Nanobody variants against an actinomycete N-acetyltransferase

The target is an N-acetyltransferase from Actinomycetes; the sequence below may be one domain of it.

Target sequence: MEPSSRASGVRLLHDDDRDRYVALDGDEVVGVLYYGDEPSEEPTVRDLRSTVVAPERNGEGIGSTLVRFALDDVRRRGLMARPTCWFVRGWIQRHRVYADLLAEPSRERTQADPDDERNETL

Starting nanobody, numbered sequentially along the chain: QVQLVESGGGLVQVGGSLRLSCVVSGSIPPFTIIGWYRQAPGKRREMVADITNSGKTRYAGSVKGRFTISRDNAKKTSYLQMNNVKPEDTGVYYCRLEVLKAYWGQGTQVTVSS

Co-folded model of the target and the binder:
Amino acid sequence: MEPSSRASGVRLLHDDDRDRYVALDGDEVVGVLYYGDEPSEEPTVRDLRSTVVAPERNGEGIGSTLVRFALDDVRRRGLMARPTCWFVRGWIQRHRVYADLLAEPSRERTQADPDDERNETL
Amino acid sequence: QVQLVESGGGLVQVGGSLRLSCVVSGSIPPFTIIGWYRQAPGKRREMVADITNSGKTRYAGSVKGRFTISRDNAKKTSYLQMNNVKPEDTGVYYCRLEVLKAYWGQGTQVTVSS
């Protein structure tokens, strides 16, 4: 159980129709993790592409909470994850219990040097 | 600053076609939802269609099969192709960009006449 790891009391939901995981504070969206599924692979790979947190809420752990929620959902559904999002990739390095879910990074290009400072505070 | 500019509105005959465009400018996150909403006189603004970065689309029941949303990420542009238009399609059409919060354009008028 992780009661204090729930950042700022936000509620998490999977908005499957819009390919995202969402963090809500009341009716306000304070964080999102966007993805895309690659169904031609078996098992299907969920490409975790972008994590965005309201700037005034940075440092509250919302980004970490979203990543954990997304990876737990990926495991529950029998999918694999691709950590295209730099924040997700760094987070998994720090939480290796989720490493078994990893698919290979996208072949199109290497992830360019990300903005480490902004992404680490999500 | 994010700005959305709609264009392509105007007068169209019942059964006709019209294509709306929405150009997004400014600094935006790489993954967004772009949508179209409309407001008829005396009514609330309602969703017409939206599209994710991966191309997943949604449509209001009243326009499904007649309208098509698309996006060109290189041009930062969304299109709403309106076919077989009806009088009830008359209204101001707004482009909407969603990341955390919604950004709205100023709207473009569509008037369907017989």

No one has made or tested any of these nanobodies: the structures are computed models, and every effect on binding is a prediction.

1. The first variant carried two mutations, P29R in CDR1 and L100R in CDR3. Following P29R and L100R, the modelled binder–target complex showed about the same binding as the starting design, which therefore remained the running best. In the starting design P29 had no lasting contact with the target, while L100 lay against the target's G31, V32, V52, V53 and A54. In the variant, R29 rested against the target's D113 and D115. R100 formed a salt bridge with the target's E28 and a hydrogen bond to the backbone of V29, and still touched V29, V30 and A54. The new polar contacts may have made up for the lost nonpolar ones, but the binder also shifted on the target, so the two mutations cannot be judged separately.

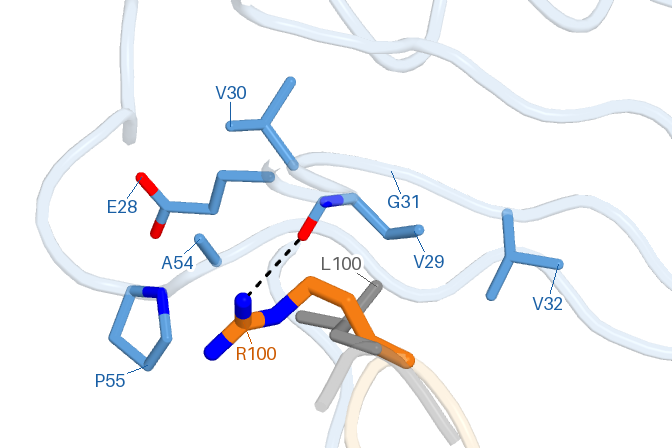
Close-up of L100R, with the old side chain in gray, the new one in orange and the target's residues, including E28, V29, V30 and A54, in blue. The close-ups each come from a single predicted structure, whose polar contacts are dashed; the text goes by what most predictions agree on, which may be fewer bonds.

2. The next variant paired two CDR2 mutations, S54K and R58D. The binder bearing S54K and R58D was predicted to stick to the target far worse than the running best, so neither mutation was kept. Before the change, S54 only grazed the target's D19. R58 lay along the target's R18 even though both residues are positively charged. With both mutations in place, the model gave no dependable placement of the binder, so there are no new contacts to compare. The contacts therefore don't explain the size of the drop, nor do they show which mutation was responsible.

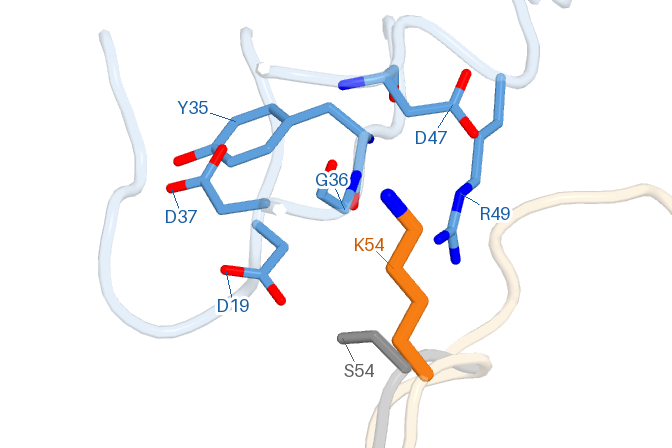
Close-up of S54K, with the variant laid onto the earlier design's pose, near the target's D19, Y35, G36, D37, D47 and R49.

3. This variant returned to CDR3 with a single mutation, L100A. Predicted outcome of L100A: it strongly destabilized the complex with the target, and the running best stayed as it was. L100 had covered a nonpolar patch formed by the target's G31, V32, V52, V53 and A54. No reliable pose came out for the alanine version. Alanine is also nonpolar but much smaller, so it probably left much of that patch uncovered. That reading fits the earlier L100R variant, whose long side chain could still reach this region.

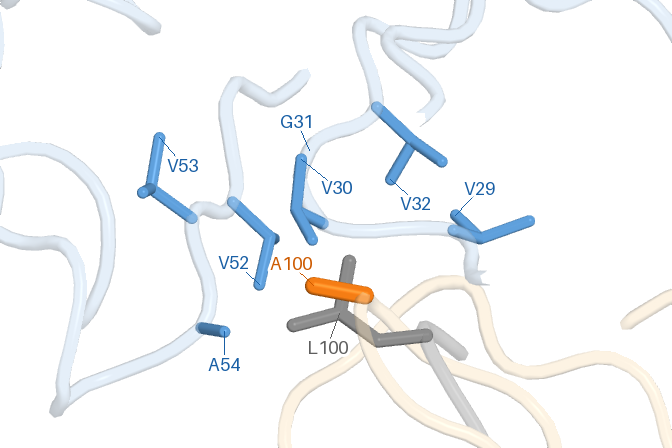
Close-up of L100A beside the target's V29, V30, G31, V32, V52, V53 and A54.

4. Here S54 in CDR2 was changed alone, to glycine: S54G. Note on S54G: predicted binding stayed put, and the running best was retained. The serine had made only a marginal contact with the target's D19, and the glycine made no steady contact at all. Removing such a small side chain probably cost little because it had contributed little.

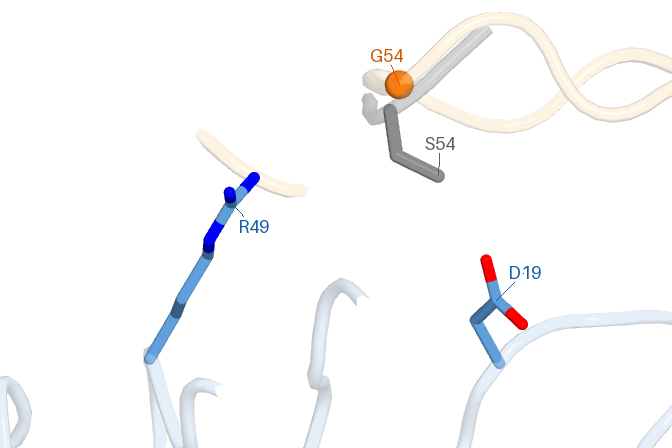
Close-up of S54G near the target's D19 and R49.

5. The mutation E98D shortened an acidic side chain in CDR3 while keeping its negative charge. According to the structural model, E98D decreased binding to the target, a plain loss rather than a severe one, and E98 was kept. E98 had formed salt bridges with the target's R18 and R20. D98 kept both and added a hydrogen bond from its own backbone to the target's Y34. Elsewhere, the binder's L100 lost its contact with the target's V32. Charge alone was evidently not enough; the shorter side chain may have fitted this site less well.

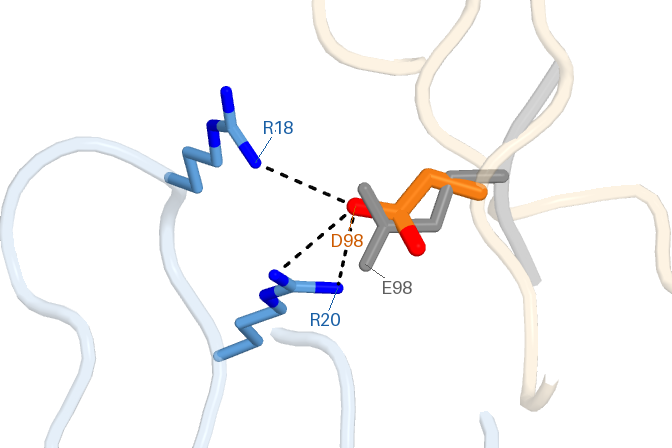
Close-up of E98D facing the target's R18 and R20.

6. Two mutations were combined in this variant: I33T in CDR1 and T52V in CDR2. The I33T and T52V change was predicted to hurt binding, again plainly, and the running best went forward without it. I33 had rested against the target's R18, R20 and Y34, whereas T33 only brushed R18 and Y34. At position 52, both threonine and valine lay against R18. The binder's E98 also lost its salt bridge with R18. The smaller, more polar threonine at 33 may have weakened the nonpolar contact there, though the pair does not isolate its effect.

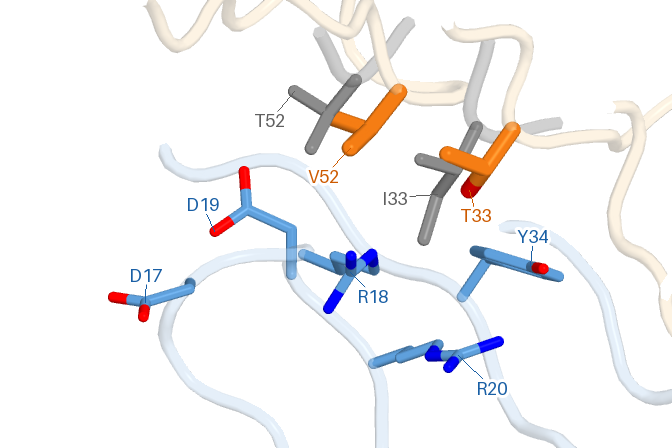
Close-up of I33T and T52V near the target's D17, R18, D19, R20 and Y34.

7. Position 54 was tried again, this time with an acidic residue: S54D. Following S54D, the modelled binder–target complex showed improved binding, and the mutation was carried forward in a new running best. The original serine had only grazed the target's D19. D54 instead formed a salt bridge with the target's R49. This attraction between opposite charges is the likely source of the gain, and it fits the neutral result for S54G, which offered no charge to pair with R49.

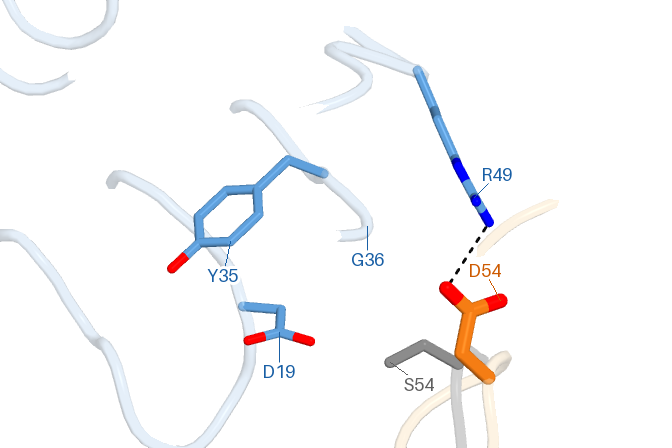
Close-up of S54D near the target's D19, Y35, G36 and R49.

8. The next variant changed one nonpolar CDR3 residue for a longer one, V99M. The binder bearing V99M was predicted to stick to the target far worse than the running best, so V99 stayed. The backbone of residue 99 made a hydrogen bond to the target's Y34 both before and after, so losing that bond cannot be the cause. The whole binder shifted, however. Its I33 lost contact with Y34, and its K56 no longer lay against the target's D17. The bulkier methionine may have been hard to accommodate without disturbing these neighbors.

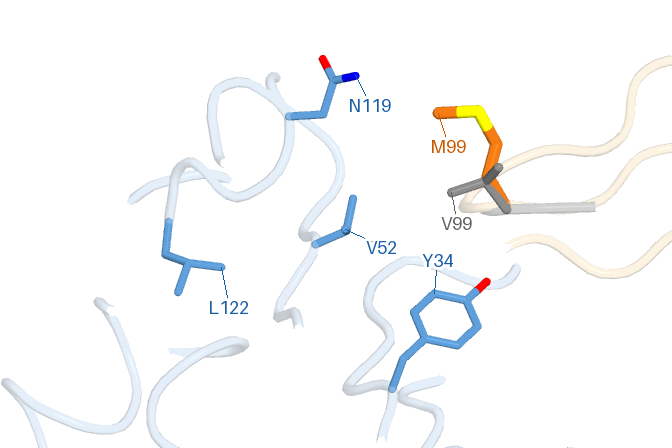
Close-up of V99M near the target's Y34, V52, N119 and L122.

9. In CDR2, K56S replaced a long, positively charged side chain with a short, neutral one. Predicted outcome of K56S: it strongly destabilized the complex with the target, and K56 was retained. The lysine's side chain had made a hydrogen bond to the backbone of the target's D16, rested against D17 and formed a salt bridge with D19. For the serine variant, the model could not place the binder with confidence. Serine has no charge to pair with D19 and is much shorter, which probably accounts for the loss.

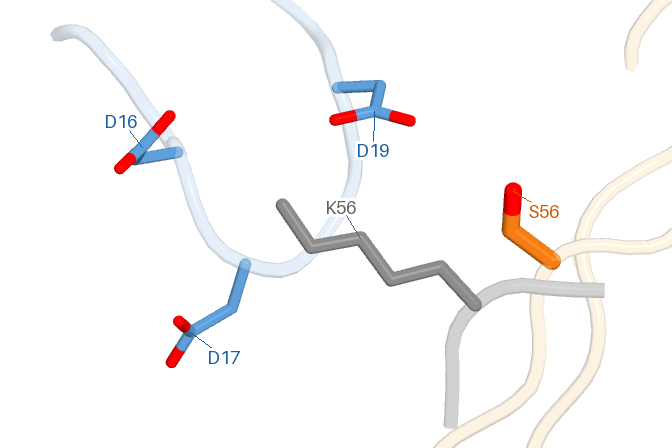
Close-up of K56S beside the target's D16, D17 and D19.

10. This variant joined I28F in CDR1 to R58D in CDR2. Note on I28F and R58D: predicted binding went down by a large margin, and neither mutation was carried forward. Residue 28 had no steady contact with the target as isoleucine or as phenylalanine. R58 had rested against the target's D17, with its positive charge also close to R18, but D58 held no steady contact. An aspartate is shorter than arginine and shares D17's negative charge, so it probably suited that neighbor poorly. R58D had also been part of the failed pair with S54K, but it was never tested alone.

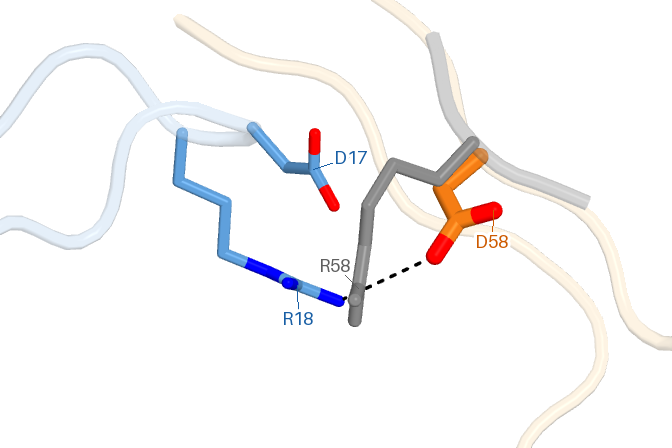
Close-up of R58D near the target's D17 and R18.

11. A single CDR1 mutation, F31N, exchanged an aromatic ring for a smaller polar side chain. According to the structural model, F31N left binding to the target about the same, and the running best kept its phenylalanine. F31 had lain against the target's Y34, R49 and S50. N31 kept its contacts with Y34 and R49 but not with S50. The binder's D54 also came near the target's D19, which has the same charge. Since two of the three contacts survived, the aromatic ring may not be essential here.

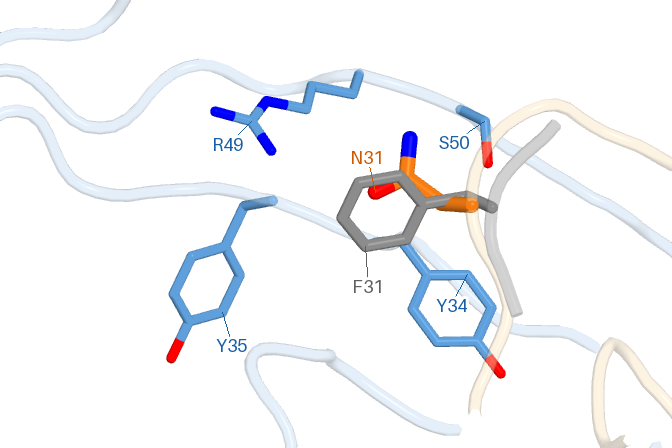
Close-up of F31N near the target's Y34, Y35, R49 and S50.

12. The neighboring CDR1 position was changed next, by T32N. The T32N change was predicted to help binding, and it joined S54D in the new running best. T32 had no steady contact with the target, and N32 made only a slight one with Y34. Elsewhere, the backbone of the binder's E98 gained a hydrogen bond to Y34, while I33 lost its contact with the target's R20. The added hydrogen bond may have contributed, but these modest changes do not fully explain the gain.

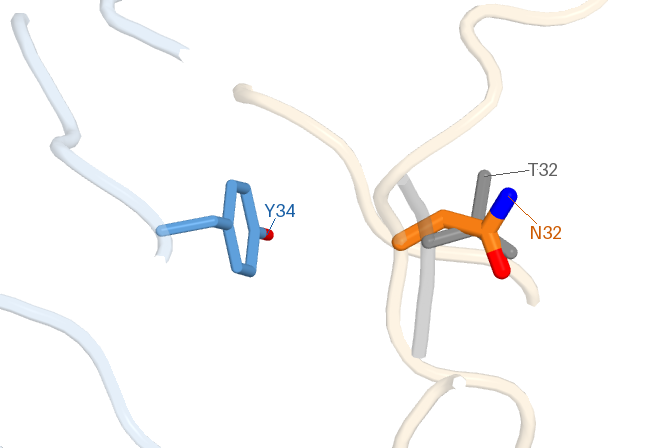
Close-up of T32N near the target's Y34.

13. D50R reversed the charge of a CDR2 residue. Following D50R, the modelled binder–target complex showed severely impaired binding, and D50 was kept. The aspartate had formed a salt bridge with the target's R18. R50 instead paired with the target's D17, but its positive charge also lay against R18. Other contacts appeared too: the binder's R58 formed a salt bridge with D17, and its E98 formed one with R18. Meanwhile K56 lost its contact with D17. Repulsion between R50 and R18 probably outweighed the new pairings.

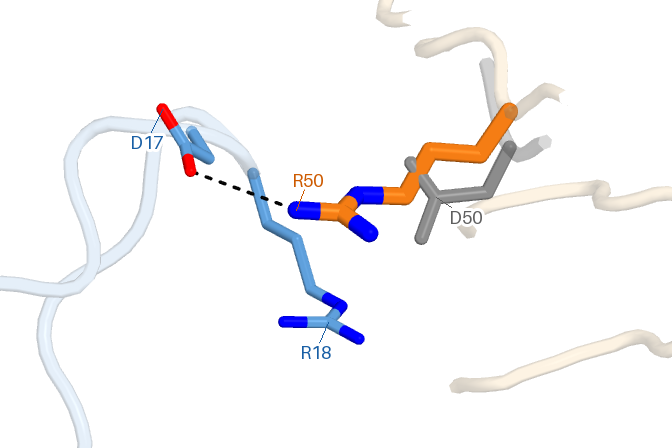
Close-up of D50R near the target's D17 and R18.

14. Two CDR2 mutations came together here, T52D and D54Q. The binder bearing T52D and D54Q was predicted to stick to the target far worse than the running best, and both were dropped. T52 had rested against the target's R18, and D54 had held its salt bridge with R49. No trustworthy pose emerged for the variant. Glutamine is uncharged and could not restore the salt bridge with R49, which may be part of the loss. The share due to T52D is unknown.

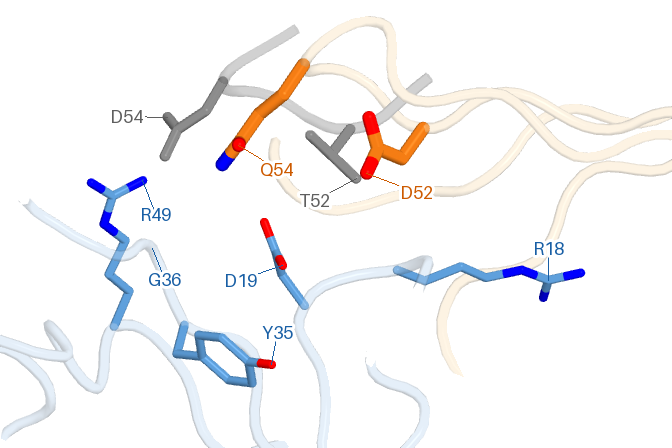
Close-up of T52D and D54Q near the target's R18, D19, Y35, G36 and R49.

15. This variant combined I34M in CDR1 with N53T in CDR2. Predicted outcome of I34M and N53T: they left the complex with the target about the same, and the running best did not change. Neither position had a steady contact with the target before or after mutation, which is consistent with the small effect.

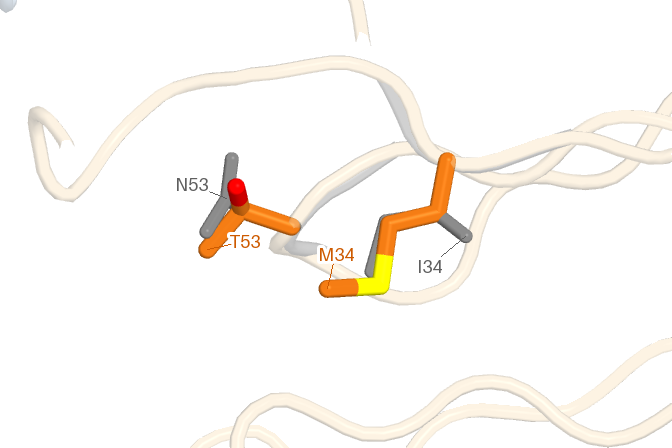
Close-up of I34M and N53T, with no target residue close enough to be drawn.

16. The last variant placed I28V and I34M together in CDR1. Note on I28V and I34M: predicted binding went up, and both mutations entered the running best. Neither residue touched the target steadily before or after, so the contacts do not explain the gain. An indirect effect on the shape of the loop is possible. I34M had made no clear difference alongside N53T, but I28V was never tried alone, so the credit cannot be assigned.

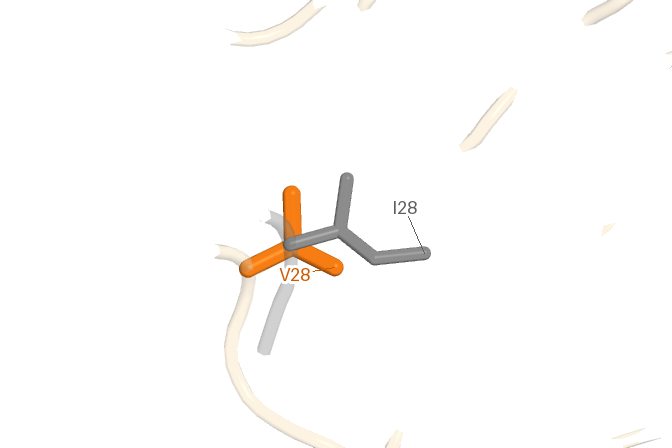
Close-up of I28V, with no target residue close enough to be drawn.

The overall best design carries I28V, T32N, I34M and S54D, and is predicted to bind far better than the starting nanobody: QVQLVESGGGLVQVGGSLRLSCVVSGSVPPFNIMGWYRQAPGKRREMVADITNDGKTRYAGSVKGRFTISRDNAKKTSYLQMNNVKPEDTGVYYCRLEVLKAYWGQGTQVTVSS

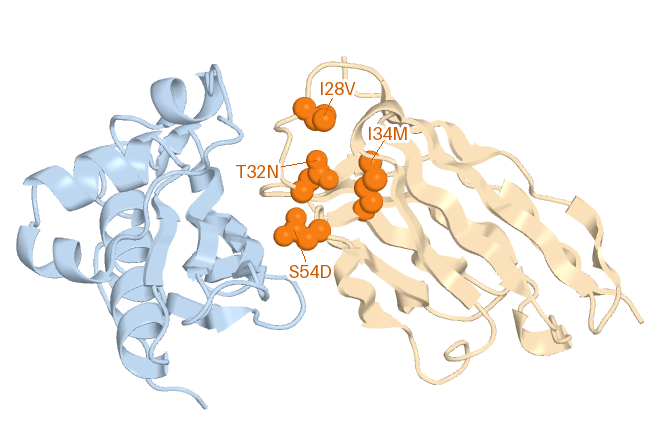
The whole final complex, with the target in pale blue, the binder in pale orange and the side chains that differ from the start as orange spheres.

What this target wants from a binder, according to these predictions, is charge placed opposite charge around a nonpolar contact. The target's R18, R20 and R49 favor acidic partners: D50, E98 and D54 on the binder. At 50, a positive charge is best avoided; at 98, glutamate was favored over the shorter aspartate. The target's D16, D17 and D19 favor a long, positively charged side chain at 56. Arginine also looks preferable to aspartate at 58, although that swap was only tested in pairs.

Position 100 needs reach. Leucine suits the nonpolar patch around the target's G31 and A54, arginine was tolerated together with P29R, and alanine was too small. Valine is the safer choice at 99. A nonpolar residue at 33 seems useful and threonine at 52 is worth keeping, but both lessons come from paired mutations. Position 31 accepted either phenylalanine or asparagine, while asparagine was favored at 32. Finally, positions 28 and 34 are a reminder that residues without direct contact can still matter, even when the model does not show why.